The target was a bacterial CheW-like domain-containing protein.

Target sequence: MVEETDTPEGNRETPEEEYATPDLRACTFSVGERVYSVDMEYLRGVAELTEVVPLPLSPAYVEGIAPLRGSAVPVVNLAVLKETPEEKAPERWLIVLEVEREFLGIAVNEMPDLSEDYKGEFIDVPEFFETYRVR

Starting minibinder sequence: SLKNKLKDIKTKEDVIEALKEFIDDLPKEAAELFIKKLREGLTEEEEKKLAELPEETIFDIEAYIVLVNQFYDQKEINDFLDKYLQ

Modelled complex:
Amino acid sequence: MVEETDTPEGNRETPEEEYATPDLRACTFSVGERVYSVDMEYLRGVAELTEVVPLPLSPAYVEGIAPLRGSAVPVVNLAVLKETPEEKAPERWLIVLEVEREFLGIAVNEMPDLSEDYKGEFIDVPEFFETYRVR
Amino acid sequence: SLKNKLKDIKTKEDVIEALKEFIDDLPKEAAELFIKKLREGLTEEEEKKLAELPEETIFDIEAYIVLVNQFYDQKEINDFLDKYLQ
Repeated sequence: MVEETDTPEGNRETPEEEYATPDLRACTFSVGERVYSVDMEYLRGVAELTEVVPLPLSPAYVEGIAPLRGSAVPVVNLAVLKETPEEKAPERWLIVLEVEREFLGIAVNEMPDLSEDYKGEFIDVPEFFETYRVR
Repeated sequence: SLKNKLKDIKTKEDVIEALKEFIDDLPKEAAELFIKKLREGLTEEEEKKLAELPEETIFDIEAYIVLVNQFYDQKEINDFLDKYLQ
């Protein structure tokens, strides 16, 4: 009987200073009826989205800026950008992404999920920043 | 309020005028921190001083940094600050 070898990863040695959740590499979230994922490498954090101050002359998919621990983070509405209908929930979350010390947030209605596998449409975060950053 | 001031911005040039007005309306010490942060960033001690400002002022400072960087690169910002401050 030919059986495929199991992947050998079960018992990785993880030094304490490198202790993380190494099997969790995707941050997955929904916008409208679509699912998206980003590489966890670029995930700075997830925060409750409380206030957004509109930015003038910004693209329609930029809701504005939100305060986050003494910083101002531009907020992207992916539903607008992807043209996928979604009503804003009363309590929203901000998925805060970081590339080279620059921040960009994606507003979502529900807390994202962390997983081993990428799900839905993959968003290449560096490319996303280059294309949609507030300039 | 910040929303009210930002509503009137219609052009890239309006951003510079809004920046001038914001700097002029700040107390001197807050303005010095803001200008230095905009030009080159702050030291840890200066960030602590910034954090002592009213919360609304801190957010406004950060918001103007984001706004200005939307339209101008660092060289342009420094050139403006050099001319504005003489």

All structures and effects on binding described here were computed, and none was tested by experiment.

The L2E variant was assessed first, and it was predicted to underperform its parent, the starting design. Leu2, in the binder's first helix, had rested against Val53 in a target loop. With glutamate there, the binder could not be placed on the target with confidence, so there were no new contacts to inspect. Valine offers a carboxylate nothing to pair with, and the cost of bringing a charge up to that nonpolar side chain may explain the result.

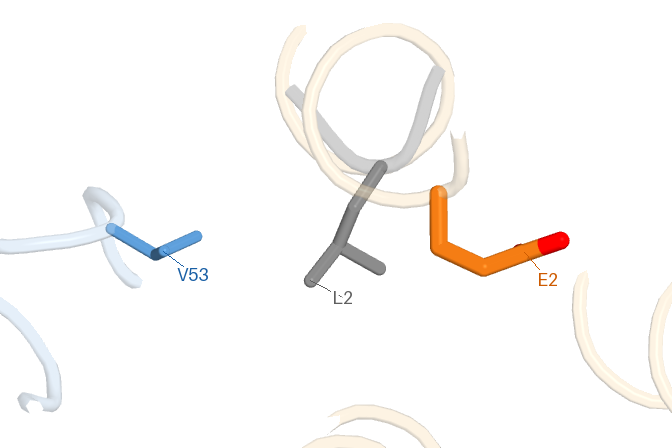
The L2E substitution beside target Val53, with the old side chain in gray, the new one in orange and the target in blue. Only one of the repeated predictions is pictured each time, with dashes for its possible hydrogen bonds; the text follows the consensus of the predictions, so the two can differ.

The A63M variant's predicted affinity for the target decreased. Ala63, in the binder's fifth helix, had only grazed the target's strand residues Ile65 and Ala72, and the methionine version gave no reliable model of the complex. Light contact from an alanine does not necessarily mean that there is a cavity to fill. Here the small side chain may have been what allowed the helix to lie close to the target.

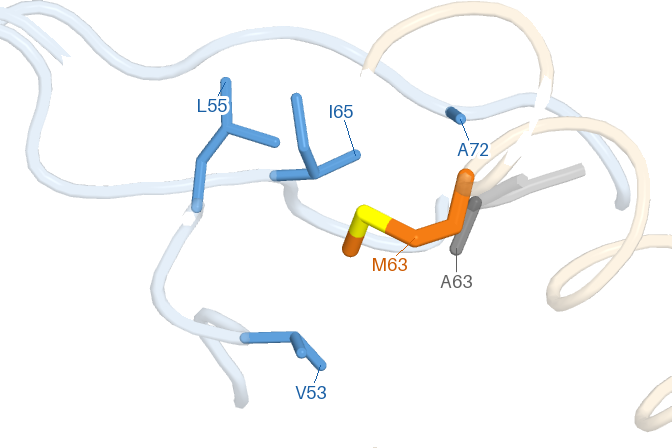
The A63M substitution with target Val53, Leu55, Ile65 and Ala72.

F59K was flagged as probably binding far more loosely than the parent. From the fifth helix, the binder's Phe59 had lain across a hydrophobic patch formed by target Val53, Ile65, Pro67 and Ala72. Lysine left the binding arrangement uncertain. It replaced a broad, rigid ring with a flexible chain whose charged tip prefers water, and such a side chain was presumably a poor cover for this patch.

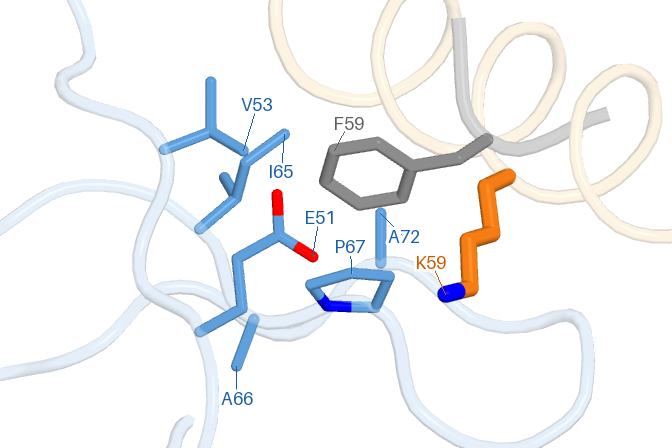
The F59K substitution among target residues including Val53, Ile65, Pro67 and Ala72.

I9K was expected to weaken binding. Ile9 sat in the loop after the binder's first helix and packed against target Pro56, whereas the lysine variant had no dependable bound structure. A proline ring presents a small hydrocarbon surface that suits a branched, nonpolar partner. Exchanging that partner for a charged one probably gave up useful packing.

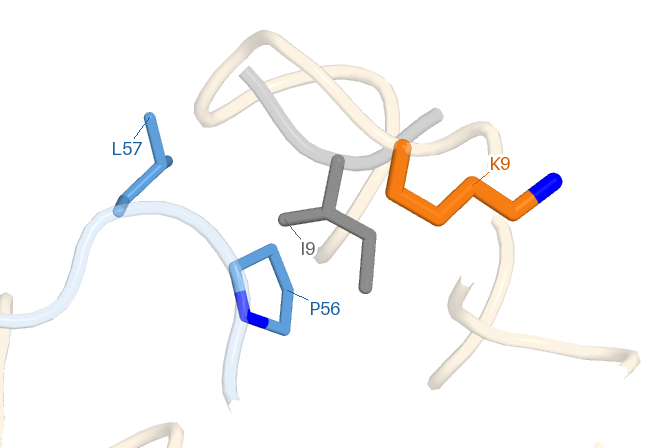
The I9K substitution near target Pro56 and Leu57.

Set against the parent, the K10T variant was predicted to bind about the same. The binder's Lys10, next along that loop, had only brushed target Leu57, and threonine did likewise. Shortening the side chain and removing its charge seemed to matter little at a position so marginal to the interface. The starting design remained the parent.

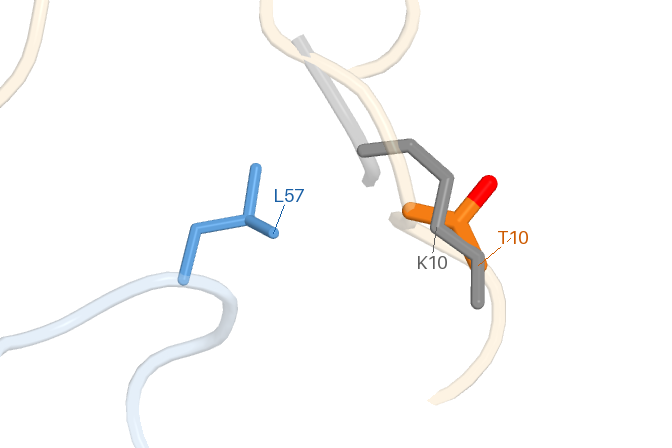
The K10T substitution beside target Leu57.

L6F yielded a binder predicted to grip the target more firmly than the parent did. Leu6, in the binder's first helix, had packed against target Pro56. Phenylalanine kept that contact and also reached target Val53, while elsewhere the binder's Val66 came to rest on target Leu55. The larger, flatter side chain apparently covered more of this nonpolar stretch of loop, and the new contact at Val66 suggested a small adjustment in how the binder sat. L6F was carried forward into the new parent.

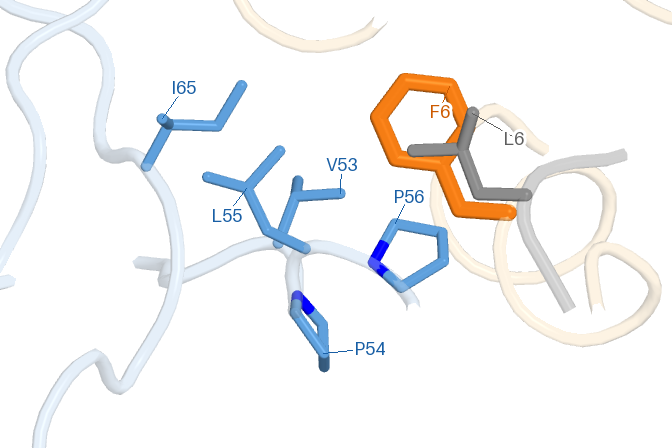
The L6F substitution with target Val53, Pro54, Leu55, Pro56 and Ile65.

When I58R was assessed, the binder was predicted to outperform that parent. Ile58, in the binder's fifth helix, had lain against Gly70 in a target loop, and arginine did the same. The additions appeared nearby: binder Glu55 packed against target Arg69, and the backbone of binder Phe59 formed a hydrogen bond with the backbone of target Gly70. Arginine can pack through its hydrocarbon stem while offering its polar end to water or to backbone carbonyls. That combination may have suited the accessible backbone around a glycine and helped the helix settle against the loop. I58R was kept, making the parent L6F/I58R.

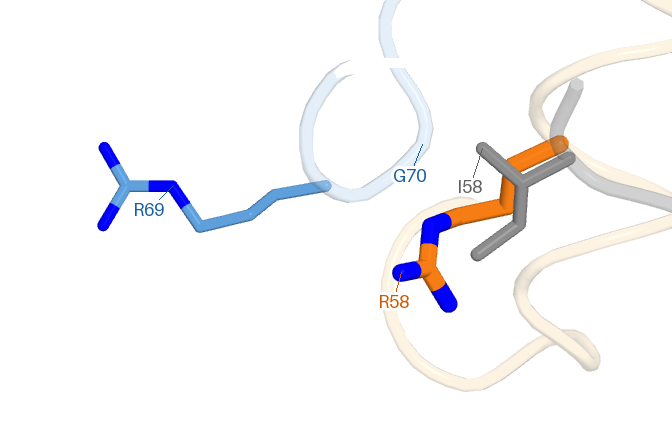
The I58R substitution beside target Arg69 and Gly70.

The Y72L variant's computed affinity increased. Position 72 lay in the loop after the binder's fifth helix, where neither tyrosine nor leucine made lasting contact with the target. Even so, the modeled interface shifted. Binder Phe59 gained packing against target Gly70, and binder Gln70 both packed against target Leu57 and hydrogen-bonded to its backbone, while binder Phe6 lost its contact with target Pro56. An indirect effect on the seating of the helix was plausible, but the contacts did not reveal how leucine would cause it. The substitution was retained, and the parent became L6F/I58R/Y72L.

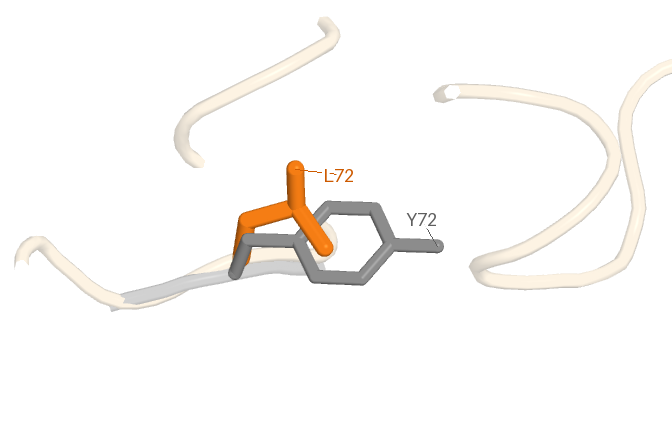
The Y72L substitution, with the old binder laid onto the new pose and no target residue close enough to be drawn.

A63W was flagged as likely to bind much more loosely than the parent. The binder's Ala63 had still made only glancing contact with target Ile65 and Ala72, and with tryptophan no trustworthy complex emerged. Methionine and tryptophan had now both fared worse than alanine, the bulkier one by the wider margin, although in different parents. Both are hydrophobic, so lack of room was a more likely explanation than a chemical mismatch with this nonpolar surface.

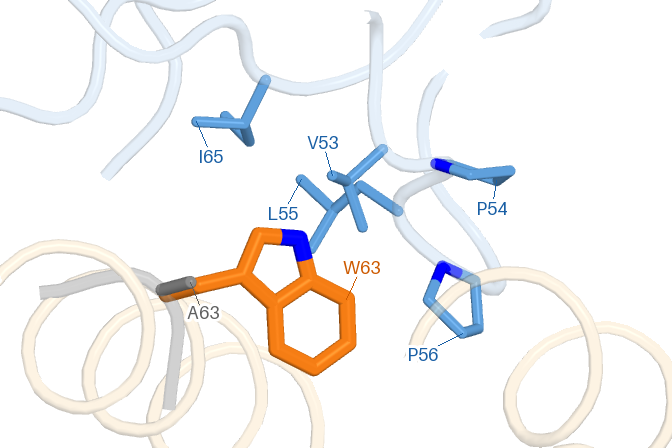
The A63W substitution with target Val53, Pro54, Leu55, Pro56 and Ile65.

Q70F was expected to weaken binding greatly. At the end of the binder's fifth helix, Gln70 had packed against target Leu57 and formed hydrogen bonds to that residue's backbone and to target Ser58. Phenylalanine, whose side chain cannot make those bonds, lay against target Leu55, Pro59, Val62, Tyr132 and Arg133 instead.

The rest of the interface rearranged too. Binder Phe6, Glu62 and Val66 gained contacts with target Pro56, Ala72 and Ile65, respectively, but binder Phe6 and Phe59 both left target Val53, and Phe59 also left target Ala66. Accommodating the new ring may have pulled the binder out of a better position, which would explain why so much fresh contact brought no benefit.

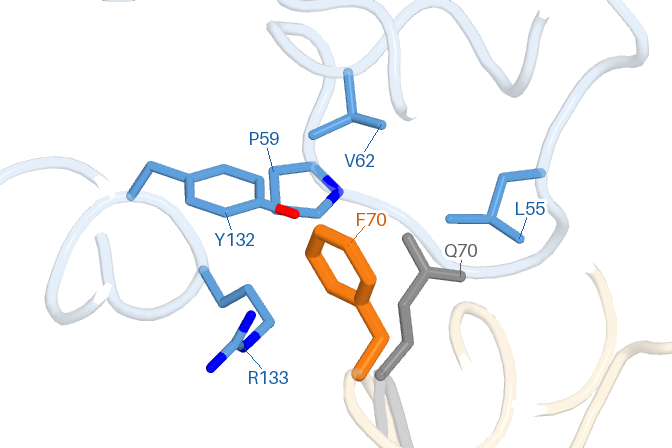
The Q70F substitution with target Leu55, Pro59, Val62, Tyr132 and Arg133, the old binder laid onto the new pose.

Compared with the parent, the F59S variant was predicted to bind more weakly. By this stage the binder's Phe59 had spanned target Val53, Ile65, Ala66, Pro67, Gly70 and Ala72. Serine packed against only Pro67 and Gly70 of that patch, and it hydrogen-bonded to the target backbone at Gly70 and Ser71. Binder Gln70 picked up target Leu55, while binder Arg58 lost a hydrogen bond to the backbone of target Arg69. The small polar residue found partners along the backbone, but these apparently did not make up for the nonpolar surface it left uncovered.

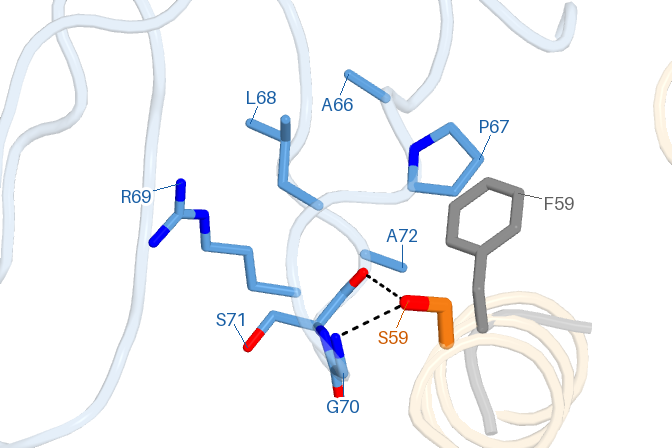
The F59S substitution alongside the target segment from Ala66 to Ala72.

Q70W yielded a binder whose modeled grip was far less firm than the parent's. Tryptophan lay against target Leu55, Ser58, Pro59 and Val134, and binder Phe6 regained target Pro56. Gone were glutamine's packing against target Leu57 and its hydrogen bonds to the Leu57 backbone and Ser58. Both aromatic replacements had thus been costly, suggesting that this part of the target loop suited a slim, flexible, polar side chain. Since size and hydrogen bonding changed together, the loss could not be assigned to either alone.

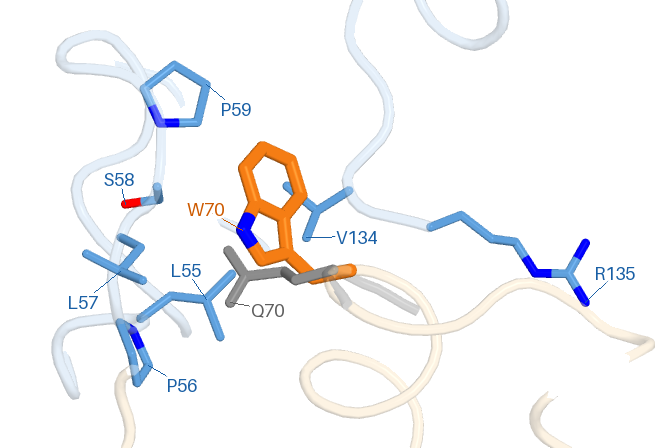
The Q70W substitution with target Leu55 through Pro59, Val134 and Arg135, the old binder laid onto the new pose.

On assessment, the E55W variant was predicted to underperform the parent by a wide margin. Glu55, in the binder's fifth helix, had packed against target Arg69 and Gly70. Tryptophan kept Gly70 but exchanged Arg69 for target Pro67. A glutamate near an arginine can contribute electrostatic attraction even without a defined salt bridge, so losing the negative charge was one possible cause. The bulk of the indole ring beside the target loop was another.

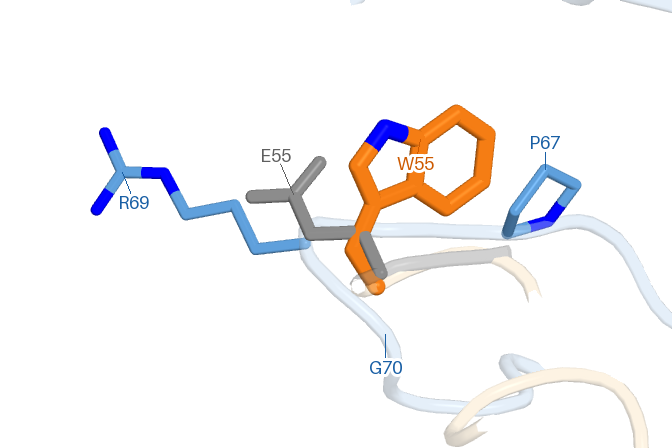
The E55W substitution near target Pro67, Arg69 and Gly70.

The F6W variant's predicted affinity was roughly maintained. In this parent the binder's Phe6 had touched target Val53 and Leu55, whereas tryptophan touched target Val53, Pro56 and Ile65. Binder Phe59 lost target Val53, and binder Gln70 moved its packing from target Leu57 to Leu55 and gave up its hydrogen bond to target Ser58. Position 6 seemed to have room for a larger aromatic ring, with any local gain perhaps offset by the losses elsewhere. The parent kept phenylalanine.

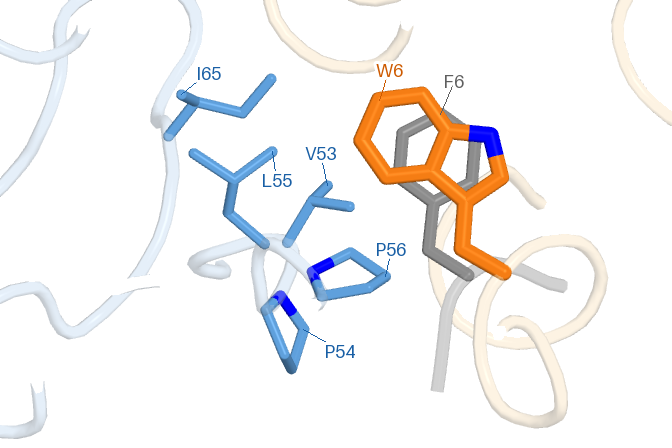
The F6W substitution with target Val53, Pro54, Leu55, Pro56 and Ile65.

F71M was flagged as probably a looser binder than the parent. Phe71, in the loop just past the binder's fifth helix, had covered target Pro56 and Leu57, and methionine reached only Leu57. The neighboring binder residue, Gln70, lost its packing against target Leu57 along with its hydrogen bonds to the Leu57 backbone and Ser58. New contacts from Gln70 to target Val134 and from binder Phe6 to target Pro56 evidently did not compensate. A flexible methionine may have supported this end of the interface less well than a rigid ring.

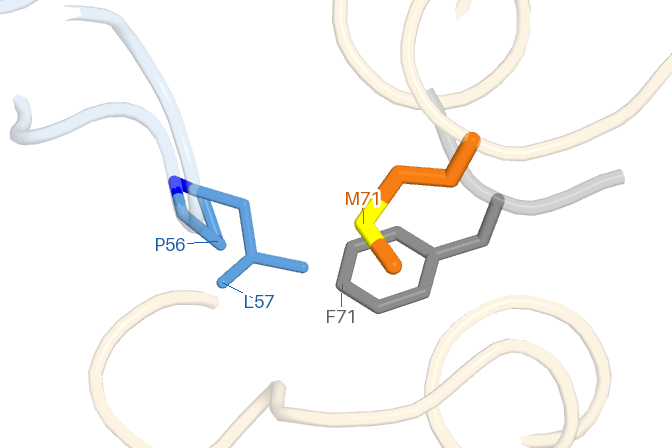
The F71M substitution beside target Pro56 and Leu57.

L2N was expected to leave binding about as it was. Where the binder's Leu2 had packed against target Val53, asparagine merely skimmed target Glu51 and Val53. Binder Phe6 gained target Pro56, while binder Lys3 and Phe59 lost their packing against target Pro54 and Gly70, respectively. Leucine therefore seemed dispensable in this parent. The earlier penalty for glutamate may have come more from its charge than from lost packing, though the different parents made that comparison imperfect. L2N was not carried forward.

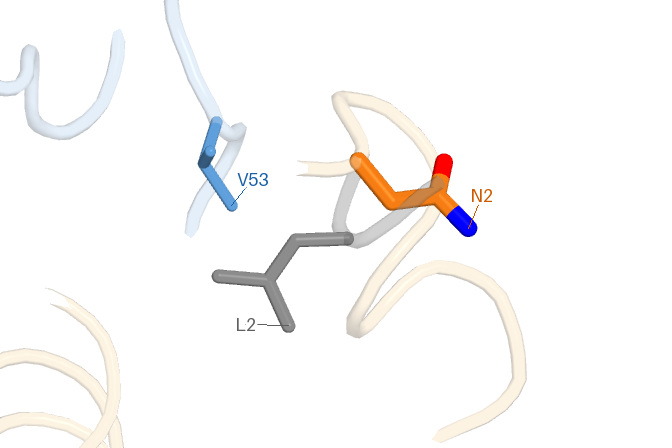
The L2N substitution beside target Val53.

Relative to the parent, the F59W variant was modeled as the weaker binder. Tryptophan touched the same target residues as phenylalanine had: Val53, Ile65, Ala66, Pro67, Gly70 and Ala72. However, the backbone hydrogen bond between binder position 59 and target Gly70 disappeared, as did the bond from binder Glu62 to the backbone of target Ala72. Hydrogen bonds are sensitive to distance and angle, and the larger ring may have displaced the helix enough to break them while still covering the patch.

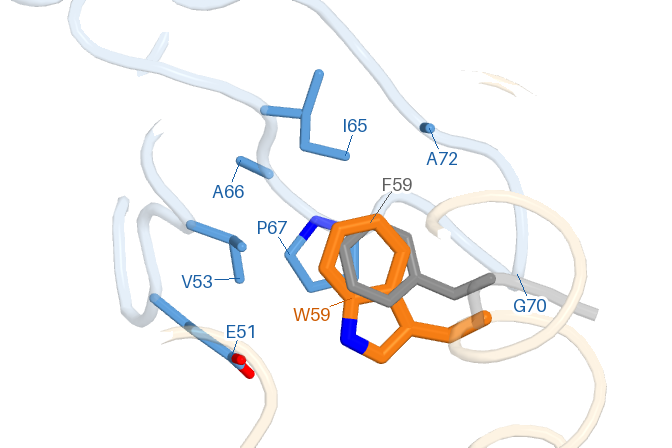
The F59W substitution among target residues including Val53, Ile65, Ala66, Pro67, Gly70 and Ala72.

F59L yielded a binder expected to hold the target much less firmly than the parent did. In place of the broad packing of binder Phe59 and its backbone bond to target Gly70, there was no convincing bound arrangement. Leucine is often considered a conservative replacement for phenylalanine, yet it cost more than serine had in the same parent, a difference the contacts did not explain. Taken together, the lysine, serine, tryptophan and leucine variants suggested that the patch favored the particular size and shape of a phenyl ring, and that hydrophobicity alone was insufficient.

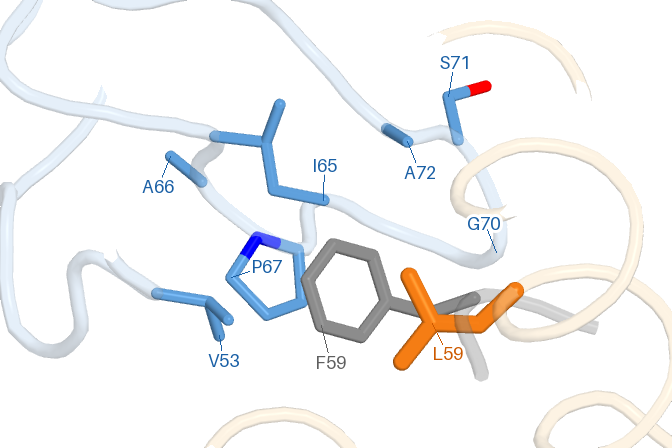
The F59L substitution among target residues including Val53, Ile65, Pro67, Gly70 and Ala72.

F71P was assessed, and the binder was predicted to outperform the parent. Proline kept phenylalanine's contact with target Leu57 but gave up target Pro56, which binder Phe6 picked up. Binder Leu67 and Gln70 both gained packing against target Leu55, although Gln70 lost its hydrogen bonds to the target's Leu57 backbone and Ser58.

Methionine at position 71 had lost those same bonds with the opposite outcome, so they could not alone have decided either result. Proline restricts the backbone, and it may have steadied the loop leaving the helix in a shape that favored packing around target Leu55. Unlike methionine, it also left binder Gln70 resting against target Leu57. F71P was kept.

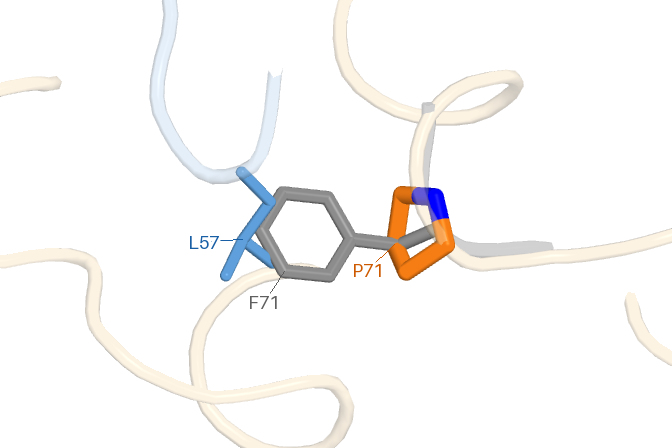
The F71P substitution beside target Leu57, with the old binder laid onto the new pose.

The best design overall was L6F/I58R/F71P/Y72L. It was predicted to bind far better than the starting design, and its interface was modeled with confidence.

Final sequence: SLKNKFKDIKTKEDVIEALKEFIDDLPKEAAELFIKKLREGLTEEEEKKLAELPEETRFDIEAYIVLVNQPLDQKEINDFLDKYLQ

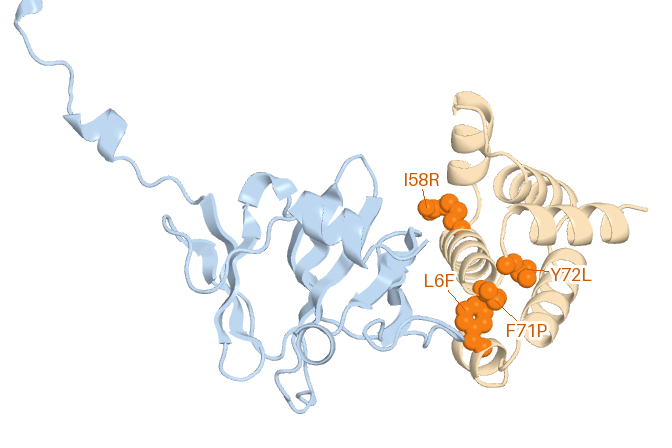
The whole final complex, with the target in pale blue, the binder in pale orange and the side chains that differ from the start as orange spheres.

The predictions favored a binder that covered the target's nonpolar surface with closely fitted side chains. Binder position 59 called for phenylalanine over target Val53, Ile65, Ala66, Pro67, Gly70 and Ala72, with a small alanine one helical turn away at position 63. Along the target loop from Val53 to Leu57, the preferred binder residues were an aromatic at position 6, isoleucine over lysine at position 9 and proline at position 71. Binder Val66 and Leu67 added nonpolar packing against target Leu55, though neither was varied. Leucine was preferred to tyrosine at binder position 72 despite making no steady contact.

Around that hydrophobic center, the predictions favored polar side chains: binder Glu55 and Arg58 against target Arg69 and Gly70, and a slender Gln70 against target Leu55, Leu57 and Ser58. Binder Glu62 and Asn69 hydrogen-bonded to the target backbone at Ala72 and Arg135, respectively, but their contributions were not isolated. The binder tolerated asparagine at position 2 and threonine at position 10. The substitutions to avoid, as far as the predictions went, were a negative charge at position 2, a positive charge at position 9, added bulk at position 63, large aromatic rings at positions 55 and 70, methionine at position 71 and every replacement tried for Phe59.